# Shaping a minibinder against a MADF domain-containing protein

The binder covers a mostly helical surface near the C-terminus of a MADF domain-containing protein from Lithocarpus litseifolius. This surface is rich in aliphatic and aromatic side chains, interspersed with acidic and basic ones, and the 63-residue minibinder meets it with two helices.

Target sequence: MEQLKERDGAIDFFLMTAATNVDWYNDSTDIQRSKLVTIANAVNFKFGTTLDSMNVKVIWAKVRARWETWVRTKHHVRSDKADYTTGTFQISKFTWDRLSRIVLDFEVFRRQPMISPNMVCSVFNCTPSRPTPDEHSNSRQNMSSGGTSSGKRLPSLKEVENEEIAASMRKVYEIDELANLEEYINFCFTVFEDPKIREVFNYLLKKLLRRQYIIKKDDSLQ

Starting binder: MKKKKLEKQKKMLIKAIESAFFLGARFLKKNKKGSSKNSKKKFLEEAFKELLKAKKEVEKFEQ

Predicted starting complex, target first:
Amino acid sequence: MEQLKERDGAIDFFLMTAATNVDWYNDSTDIQRSKLVTIANAVNFKFGTTLDSMNVKVIWAKVRARWETWVRTKHHVRSDKADYTTGTFQISKFTWDRLSRIVLDFEVFRRQPMISPNMVCSVFNCTPSRPTPDEHSNSRQNMSSGGTSSGKRLPSLKEVENEEIAASMRKVYEIDELANLEEYINFCFTVFEDPKIREVFNYLLKKLLRRQYIIKKDDSLQ
Amino acid sequence: MKKKKLEKQKKMLIKAIESAFFLGARFLKKNKKGSSKNSKKKFLEEAFKELLKAKKEVEKFEQ
Repeated sequence: MEQLKERDGAIDFFLMTAATNVDWYNDSTDIQRSKLVTIANAVNFKFGTTLDSMNVKVIWAKVRARWETWVRTKHHVRSDKADYTTGTFQISKFTWDRLSRIVLDFEVFRRQPMISPNMVCSVFNCTPSRPTPDEHSNSRQNMSSGGTSSGKRLPSLKEVENEEIAASMRKVYEIDELANLEEYINFCFTVFEDPKIREVFNYLLKKLLRRQYIIKKDDSLQ
Repeated sequence: MKKKKLEKQKKMLIKAIESAFFLGARFLKKNKKGSSKNSKKKFLEEAFKELLKAKKEVEKFEQ
């Protein structure tokens, strides 16, 4: 990773080259060993690096894991707070402090912005530059909602709870009156720890979202 | 008329949620003498009661 950071354009070239060697259609995000060597040789030739196949595998796994953390962080904050220019989130110190108490890996972007955020986003899901694969579009949605590298195993009780809280927070962020009030966002994290409160609150959020949708649709017809 | 009714119902639901959270937030800030676990439990119980009241109001709206 450090070799790529020291050379202009090396990370973007690595990401693009590695992404063309992933078999997205067979539900695999791993790169075959022979292709890892090909990627290493291409990067080494162009940038004068000394990567081997294991270096490529580790770098790819780290970038993928960091993207999955970015997606989870985006689900816990307002979506318009994701800043793909800086590779971080435009949120207050108070909101960062609350996130770190719930899931520690969410704070990573506070100290260490995502490197090459536009290229990472293009590679993993934000810009459709691939052909439209019917099978893969369903898999992509499932991967985004299923979270990190553990999507094919039974999640732990903590992982299930974190996803339920994240789903509730996404509803809060969609309600105009709640999404702009940082105090409510942070207290929502507190109350969503209780599953009985989550259930009643999700009911109310659903009724709010339905009314907001109807009101906005009526406004657009005027 | 229909839009105005929906906006009124939405505003009532927002105020109910705000009431549950503001009361609980002020309760937590003022009550530091007990254990934080006991204070948090009381806050969550009061917030739950307020949210249940709001749920009953929504159920009336949809009768």

All structures are computed models, and every effect on binding is predicted from them rather than measured. Below, residues numbered up to 63 belong to the binder and those with higher numbers to the target. Each variant is made from the running best, initially the starting binder, and its mutations are kept only if it ranks better.

1. The first variant combines I14V, F21R, K55N and F61Y. Ile14 touches the target's Glu177, Leu178 and Leu208; Phe21 lies against Phe187, Cys188 and Phe201; Lys55 meets Val200 and Tyr203; and Phe61 grazes Arg211. The variant ranks far worse and cannot be placed reliably on the target. A charged arginine in the nonpolar surroundings of Phe21 is a plausible cause, though any of the mutations could contribute.

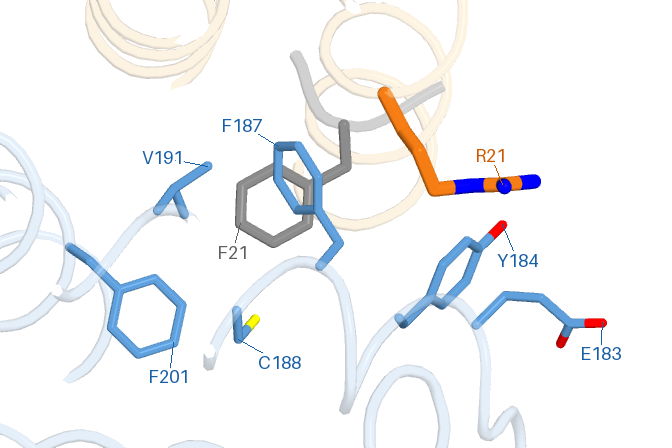
F21R near the target's Tyr184, Phe187 and Phe201, with the old side chain gray, the new one orange and target residues blue. Here and below, any dashes link polar atoms that lie close in one sampled model; the text goes by what most predictions agree on, which may be fewer bonds.

2. K55G alone removes the side chain that rests on Val200 and Tyr203. The result ranks far worse, with no dependable model of the complex. Lysine's long carbon stem probably supplies useful packing, and flexible glycine may also destabilize the second helix.

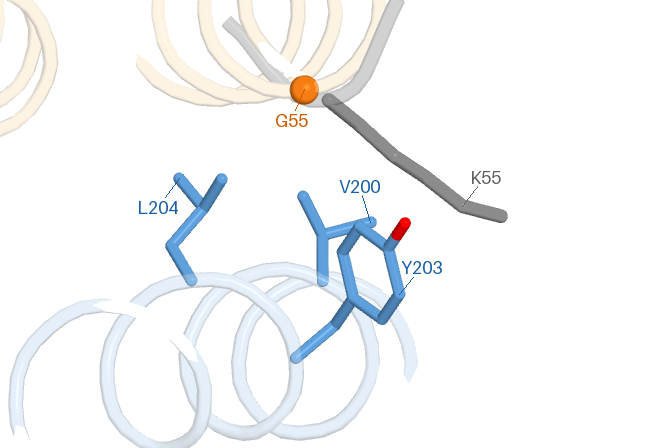
K55G beside the target's Val200, Tyr203 and Leu204.

3. F48I, L51I, E59D and F61V all alter the second helix. Phe48 covers Lys196, Ile197 and Val200, Leu51 meets Phe201 and Leu204, and Glu59 and Phe61 brush Tyr203 and Arg211, respectively. Together the mutations rank far worse, leaving the binder's position uncertain. Lost aromatic surface and added beta-branching, a fork next to the backbone, may both spoil the fit.

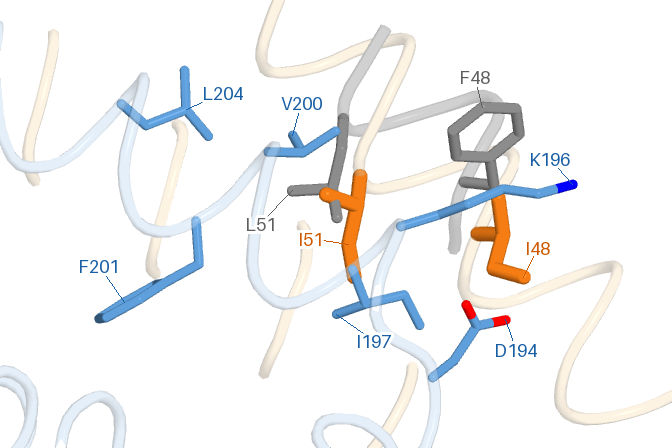
L51I and F48I with the target's Ile197, Val200, Phe201 and Leu204.

4. L13I moves the branch point of a first-helix leucine that touches Leu208. This variant ranks better and becomes the running best. Ile13 keeps Leu208 and also reaches Leu204, Lys207 and Arg211, while Lys3 gains contact with Ile215. Because the two side chains are isomers, shape is the likely source of the gain.

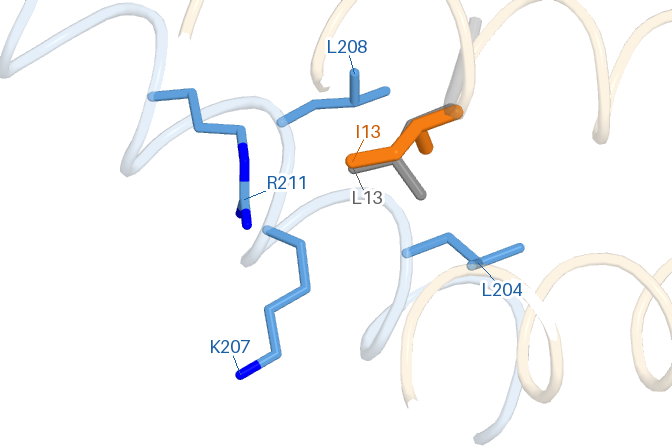
L13I among the target's Leu204, Lys207, Leu208 and Arg211.

5. A54Q lengthens a second-helix alanine that sits against Leu204. It ranks worse. Despite its size, Gln54 only skims Leu204, and nearby packing shifts: Val58 loses Tyr203, Glu59 gains it, and Leu51 reaches Val200. A compact methyl group seems to suit the target's leucine better than a polar side chain does.

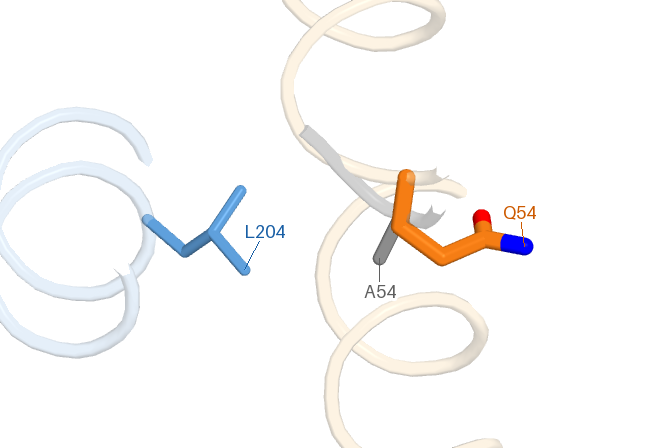
A54Q next to the target's Leu204.

6. I14A shortens a residue touching Glu177 and Leu208, while V58Y enlarges one touching Tyr203 and Lys207. The pair ranks far worse, and no trustworthy arrangement of the complex emerges. A gap at position 14, crowding at position 58, or both could be responsible.

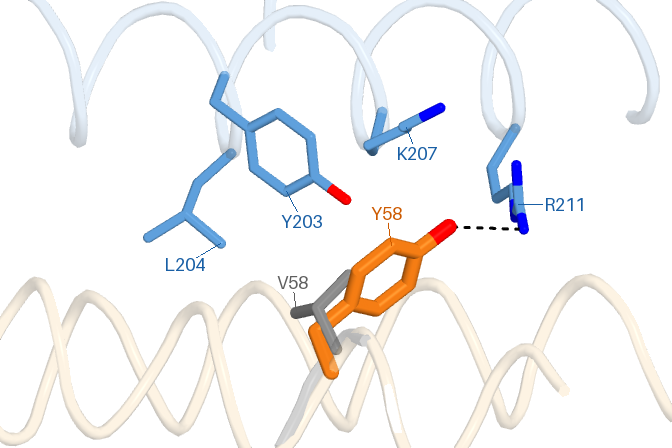
V58Y with the target's Tyr203, Leu204, Lys207 and Arg211.

7. K3E, I14S, F21Y and A54S come together. Lys3 forms a salt bridge with Asp219, Ile14 meets Glu177 and Leu208, Phe21 touches Tyr184, Phe187 and Phe201, and Ala54 rests on Leu204. This combination ranks far worse. Glu3 lies near the like-charged Asp218, both serines make only faint contact, and Tyr21 hydrogen-bonds to Glu183. Repulsion and lost nonpolar packing probably outweigh any benefit of that bond, but the effects cannot be separated.

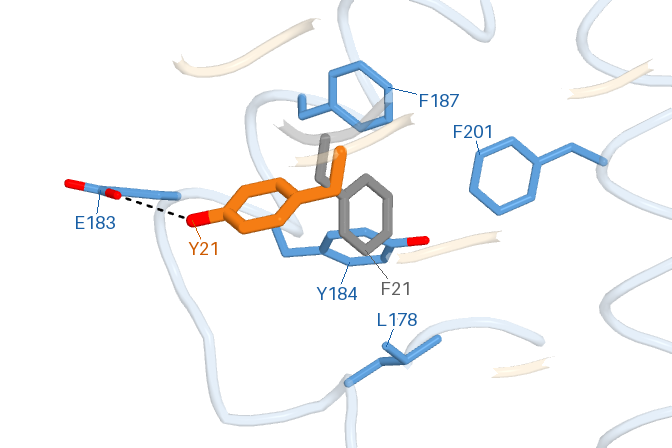
F21Y near the target's Glu183, Tyr184, Phe187 and Phe201.

8. L6D and E62D put aspartate near each end of the binder. Leu6 lies against Ile214 and Ile215, while Glu62 leans on Lys207 and forms salt bridges with it and Arg211. The variant ranks worse. Asp62 keeps both bridges but loses the packing, and Asp6 pairs with Arg211 but gives up Ile214. An added charge pair apparently fails to repay the lost close contact.

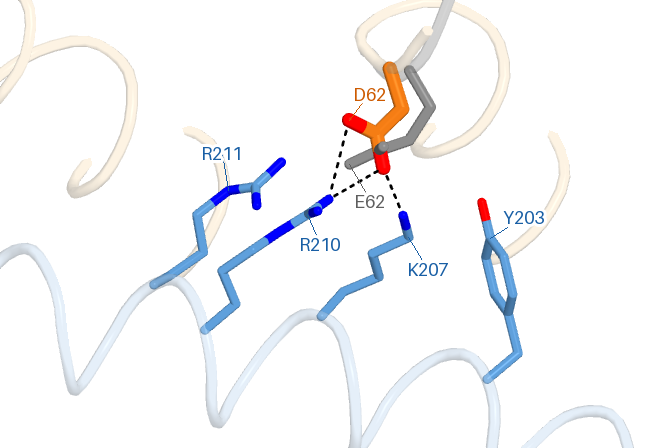
E62D near the target's Lys207 and Arg211, with the old binder laid onto the new pose.

9. I13T substitutes threonine for the isoleucine touching Leu204, Lys207, Leu208 and Arg211. The design ranks far worse. Thr13 retains only the leucines. Since threonine is also beta-branched, branching alone is evidently insufficient, and the site probably needs nonpolar bulk too.

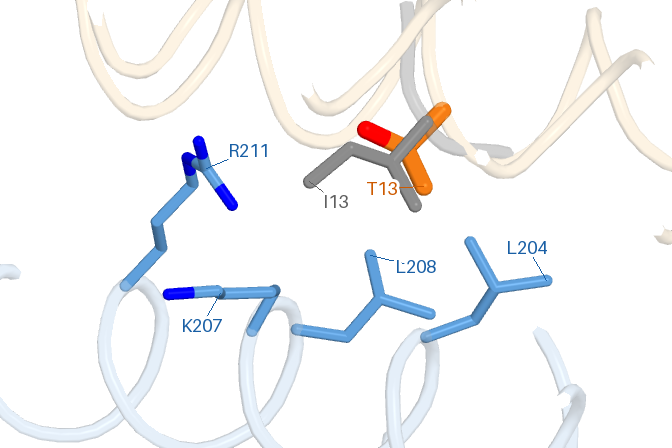
I13T among the target's Leu204, Lys207, Leu208 and Arg211.

10. K40A and L44F change the early part of the second helix, where Lys40 pairs with Glu193 and Leu44 touches Val191 and Ile197. They rank worse than the running best. Ala40 has no lasting contact, and Phe44 meets Thr190 and Val191 but not Ile197. Either the missing salt bridge or the displaced packing could explain the drop.

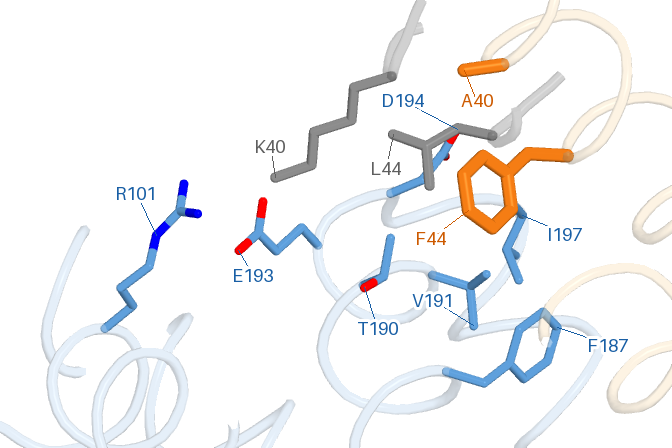
L44F and K40A with the target's Thr190, Val191, Glu193 and Ile197.

11. L51F enlarges a leucine that touches Phe201, and E59T replaces a glutamate that grazes Tyr203. The outcome is a worse ranking. Phe51 reaches Ile197, Val200 and Phe201, and Thr59 stays marginal, but Lys10 loses its hydrogen bond to Gln212 and Lys3 its contact with Ile215. The larger ring may gain local contact at the expense of the other helix's fit, although threonine could also contribute.

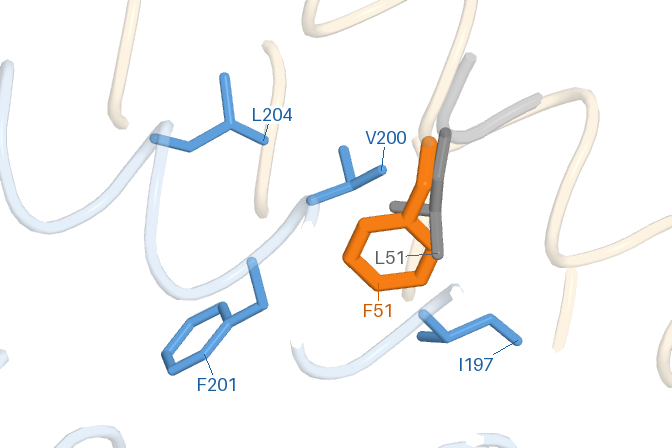
L51F facing the target's Ile197, Val200, Phe201 and Leu204.

12. E7G and A25Q both fall in the first helix, where Glu7 rests on Ile215 and Ala25 has no consistent partner. The variant ranks better, so both mutations join Ile13 in the running best. Gly7 only brushes Ile215, Gln25 only brushes Glu183, and Lys3 loses Ile215. These contacts do not explain the gain.

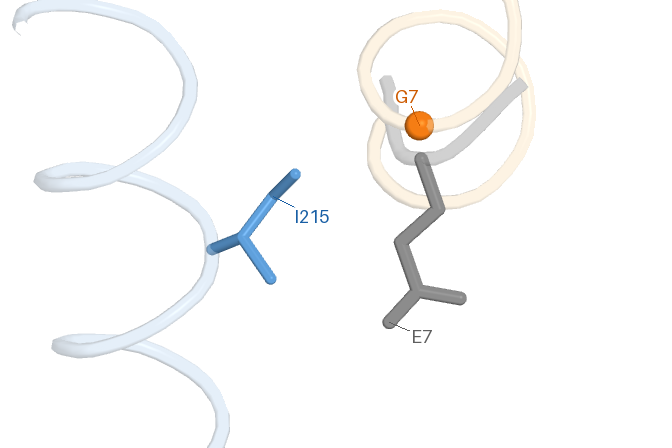
E7G beside the target's Ile215.

13. I14M puts a flexible methionine in place of the isoleucine touching Glu177, Leu178 and Leu208. The ranking is essentially unchanged, and Ile14 stays. Met14 keeps the same partners, though Ile17 loses Leu178. The site appears to tolerate another nonpolar side chain of similar size.

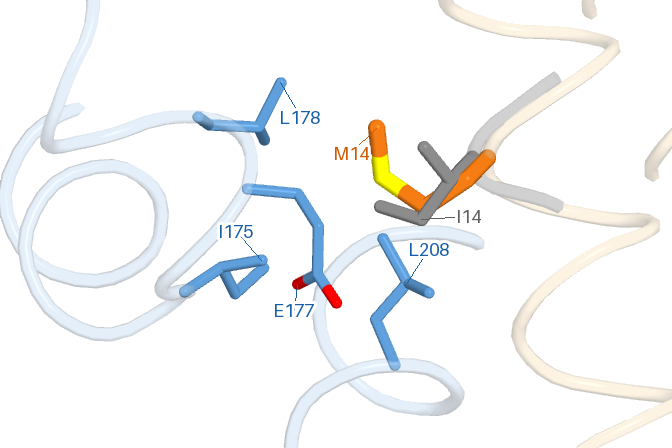
I14M with the target's Glu177, Leu178 and Leu208.

14. K10E and E18F replace a lysine that pairs with Glu177 and touches Leu208 and Arg211, and a glutamate that lies against Tyr184. This variant ranks far worse. Glu10 forms a salt bridge with Arg211 instead, and Phe18 merely skims Glu177 and Leu178. Lys3 loses Asp219 and Leu6 loses Ile214 and Ile215, suggesting that the start of the first helix shifts out of place.

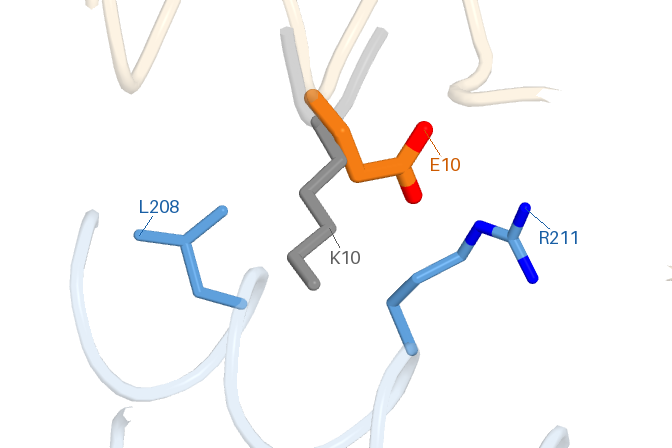
K10E near the target's Leu208 and Arg211, with the old binder laid onto the new pose.

15. K10R, F48D, A54Y and E62F span both helices. Lys10 pairs with Glu177, Phe48 covers Lys196, Ile197 and Val200, Ala54 meets Leu204, and Glu62 pairs with Lys207 and Arg211. The set ranks far worse and yields no credible binding geometry. Likely liabilities include a charge against nonpolar residues at position 48, crowding at 54 and the removal of the acid at 62.

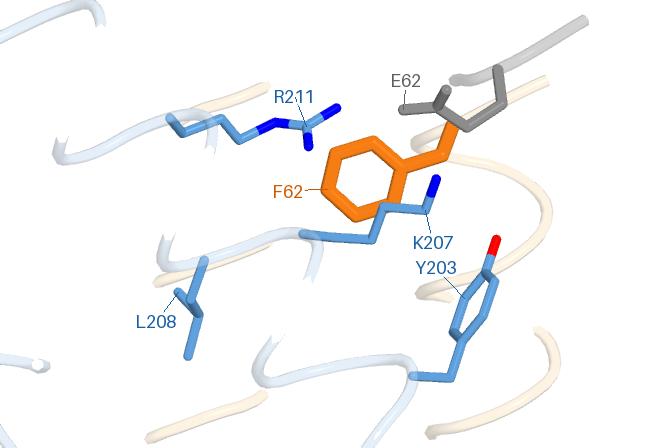
E62F near the target's Lys207 and Arg211, with the variant laid onto the earlier design's pose.

16. I17L, F21Y, A47I and F48Y also span both helices. Ile17 touches Leu178 and Phe201; Phe21 meets Glu183, Tyr184 and Phe187; Ala47 grazes Val191; and Phe48 covers Lys196, Ile197 and Val200. The variant ranks better, and all four mutations enter the running best. Leu17 adds Leu204 and a backbone hydrogen bond to Tyr184, Tyr21 adds a hydrogen bond to Glu183, Ile47 reaches Phe187, Val191 and Ile197, and Tyr48 keeps the old ring's partners. Fuller packing and the new bonds probably help, but no single mutation can be credited from this variant.

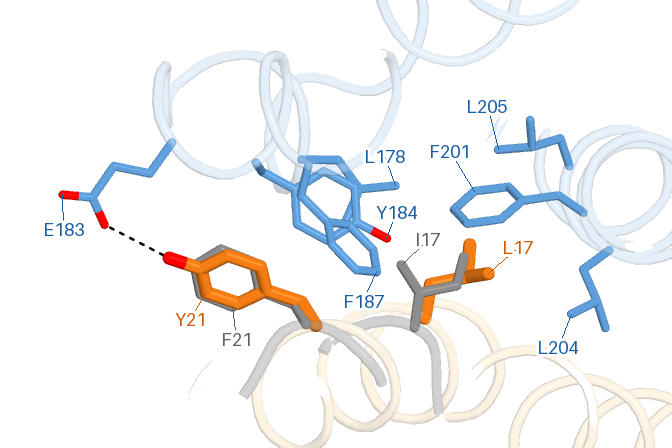
I17L and F21Y with the target's Leu178, Glu183, Tyr184, Phe187, Phe201 and Leu204.

17. K10E alone reverses the charge of the lysine that pairs with Glu177 and now touches Leu208 and Gln212. It ranks far worse. Glu10 lies against Leu208 and Arg211 without a salt bridge, and Lys3 and Leu6 lose the same partners as in variant 14. This mutation is thus damaging even without E18F, probably because the pairing with Glu177 helps position the first helix.

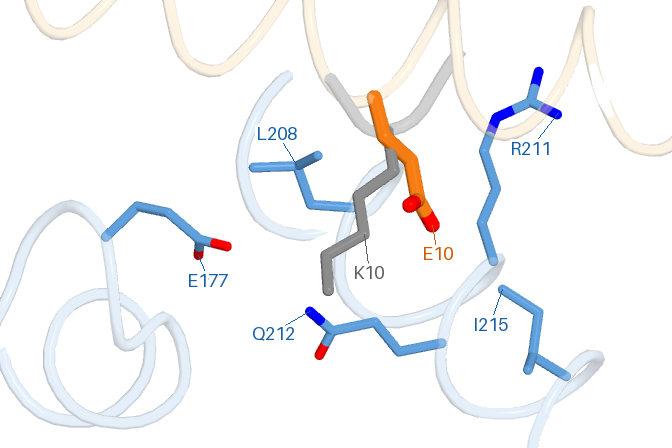
K10E among the target's Glu177, Leu208, Arg211 and Gln212.

18. Y21I replaces the tyrosine that hydrogen-bonds to Glu183 and lies against it, Tyr184 and Phe187. The variant ranks worse. Ile21 keeps the aromatic neighbors but loses Glu183, and Leu17 loses both Leu178 and its backbone bond to Tyr184, which bonds to Glu18 instead. Tyrosine's ring and hydroxyl may each contribute, since this mutation removes both.

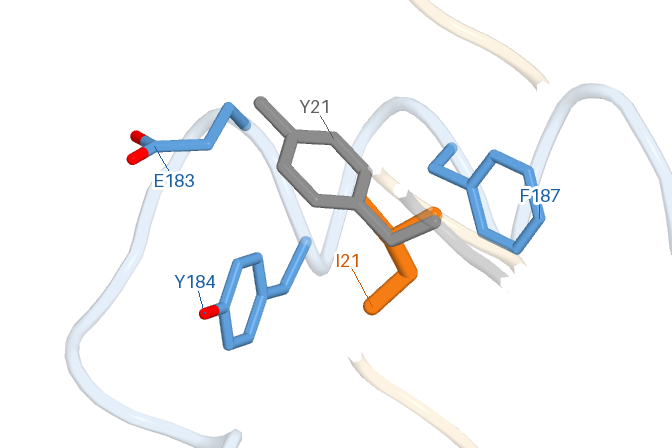
Y21I beside the target's Glu183, Tyr184 and Phe187.

The best design overall is variant 16, which carries E7G, L13I, I17L, F21Y, A25Q, A47I and F48Y. It ranks far better than the starting binder, and its interface is predicted with confidence.

Final binder: MKKKKLGKQKKMIIKALESAYFLGQRFLKKNKKGSSKNSKKKFLEEIYKELLKAKKEVEKFEQ

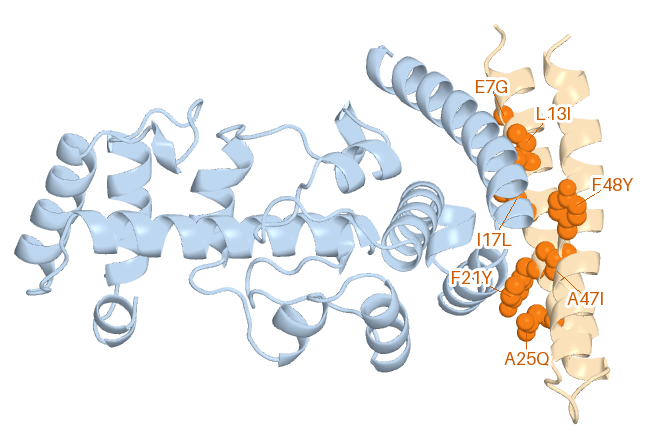
The final complex, with the target pale blue, the binder pale orange and side chains that differ from the start shown as orange spheres.

Against this target, the predictions favor a closely fitted nonpolar face spread over both helices. On the first, that means isoleucine at 13 against Leu204 and Leu208, isoleucine or methionine at 14, and tyrosine at 21 to meet Tyr184 and Phe187 while bonding to Glu183. Leu6 and Leu17 extend this face in the model. On the second, Phe43, Leu44 and Ile47 together cover Phe187, Val191 and Ile197, and an aromatic ring at 48, Leu51, a small Ala54, the stem of Lys55 and Val58 continue the packing toward Lys207.

Around that face, the predictions favor complementary charges: Lys10 with Glu177 most clearly, and also Lys3 with Asp219, Lys40 with Glu193, and Glu62 with Lys207 and Arg211, although these others are changed only in combinations. Single mutations argue against glutamate at 10, threonine at 13, isoleucine at 21, glutamine at 54 and glycine at 55. More tentatively, the combinations argue against shrinking the nonpolar side chains or trading their packing for an extra charge.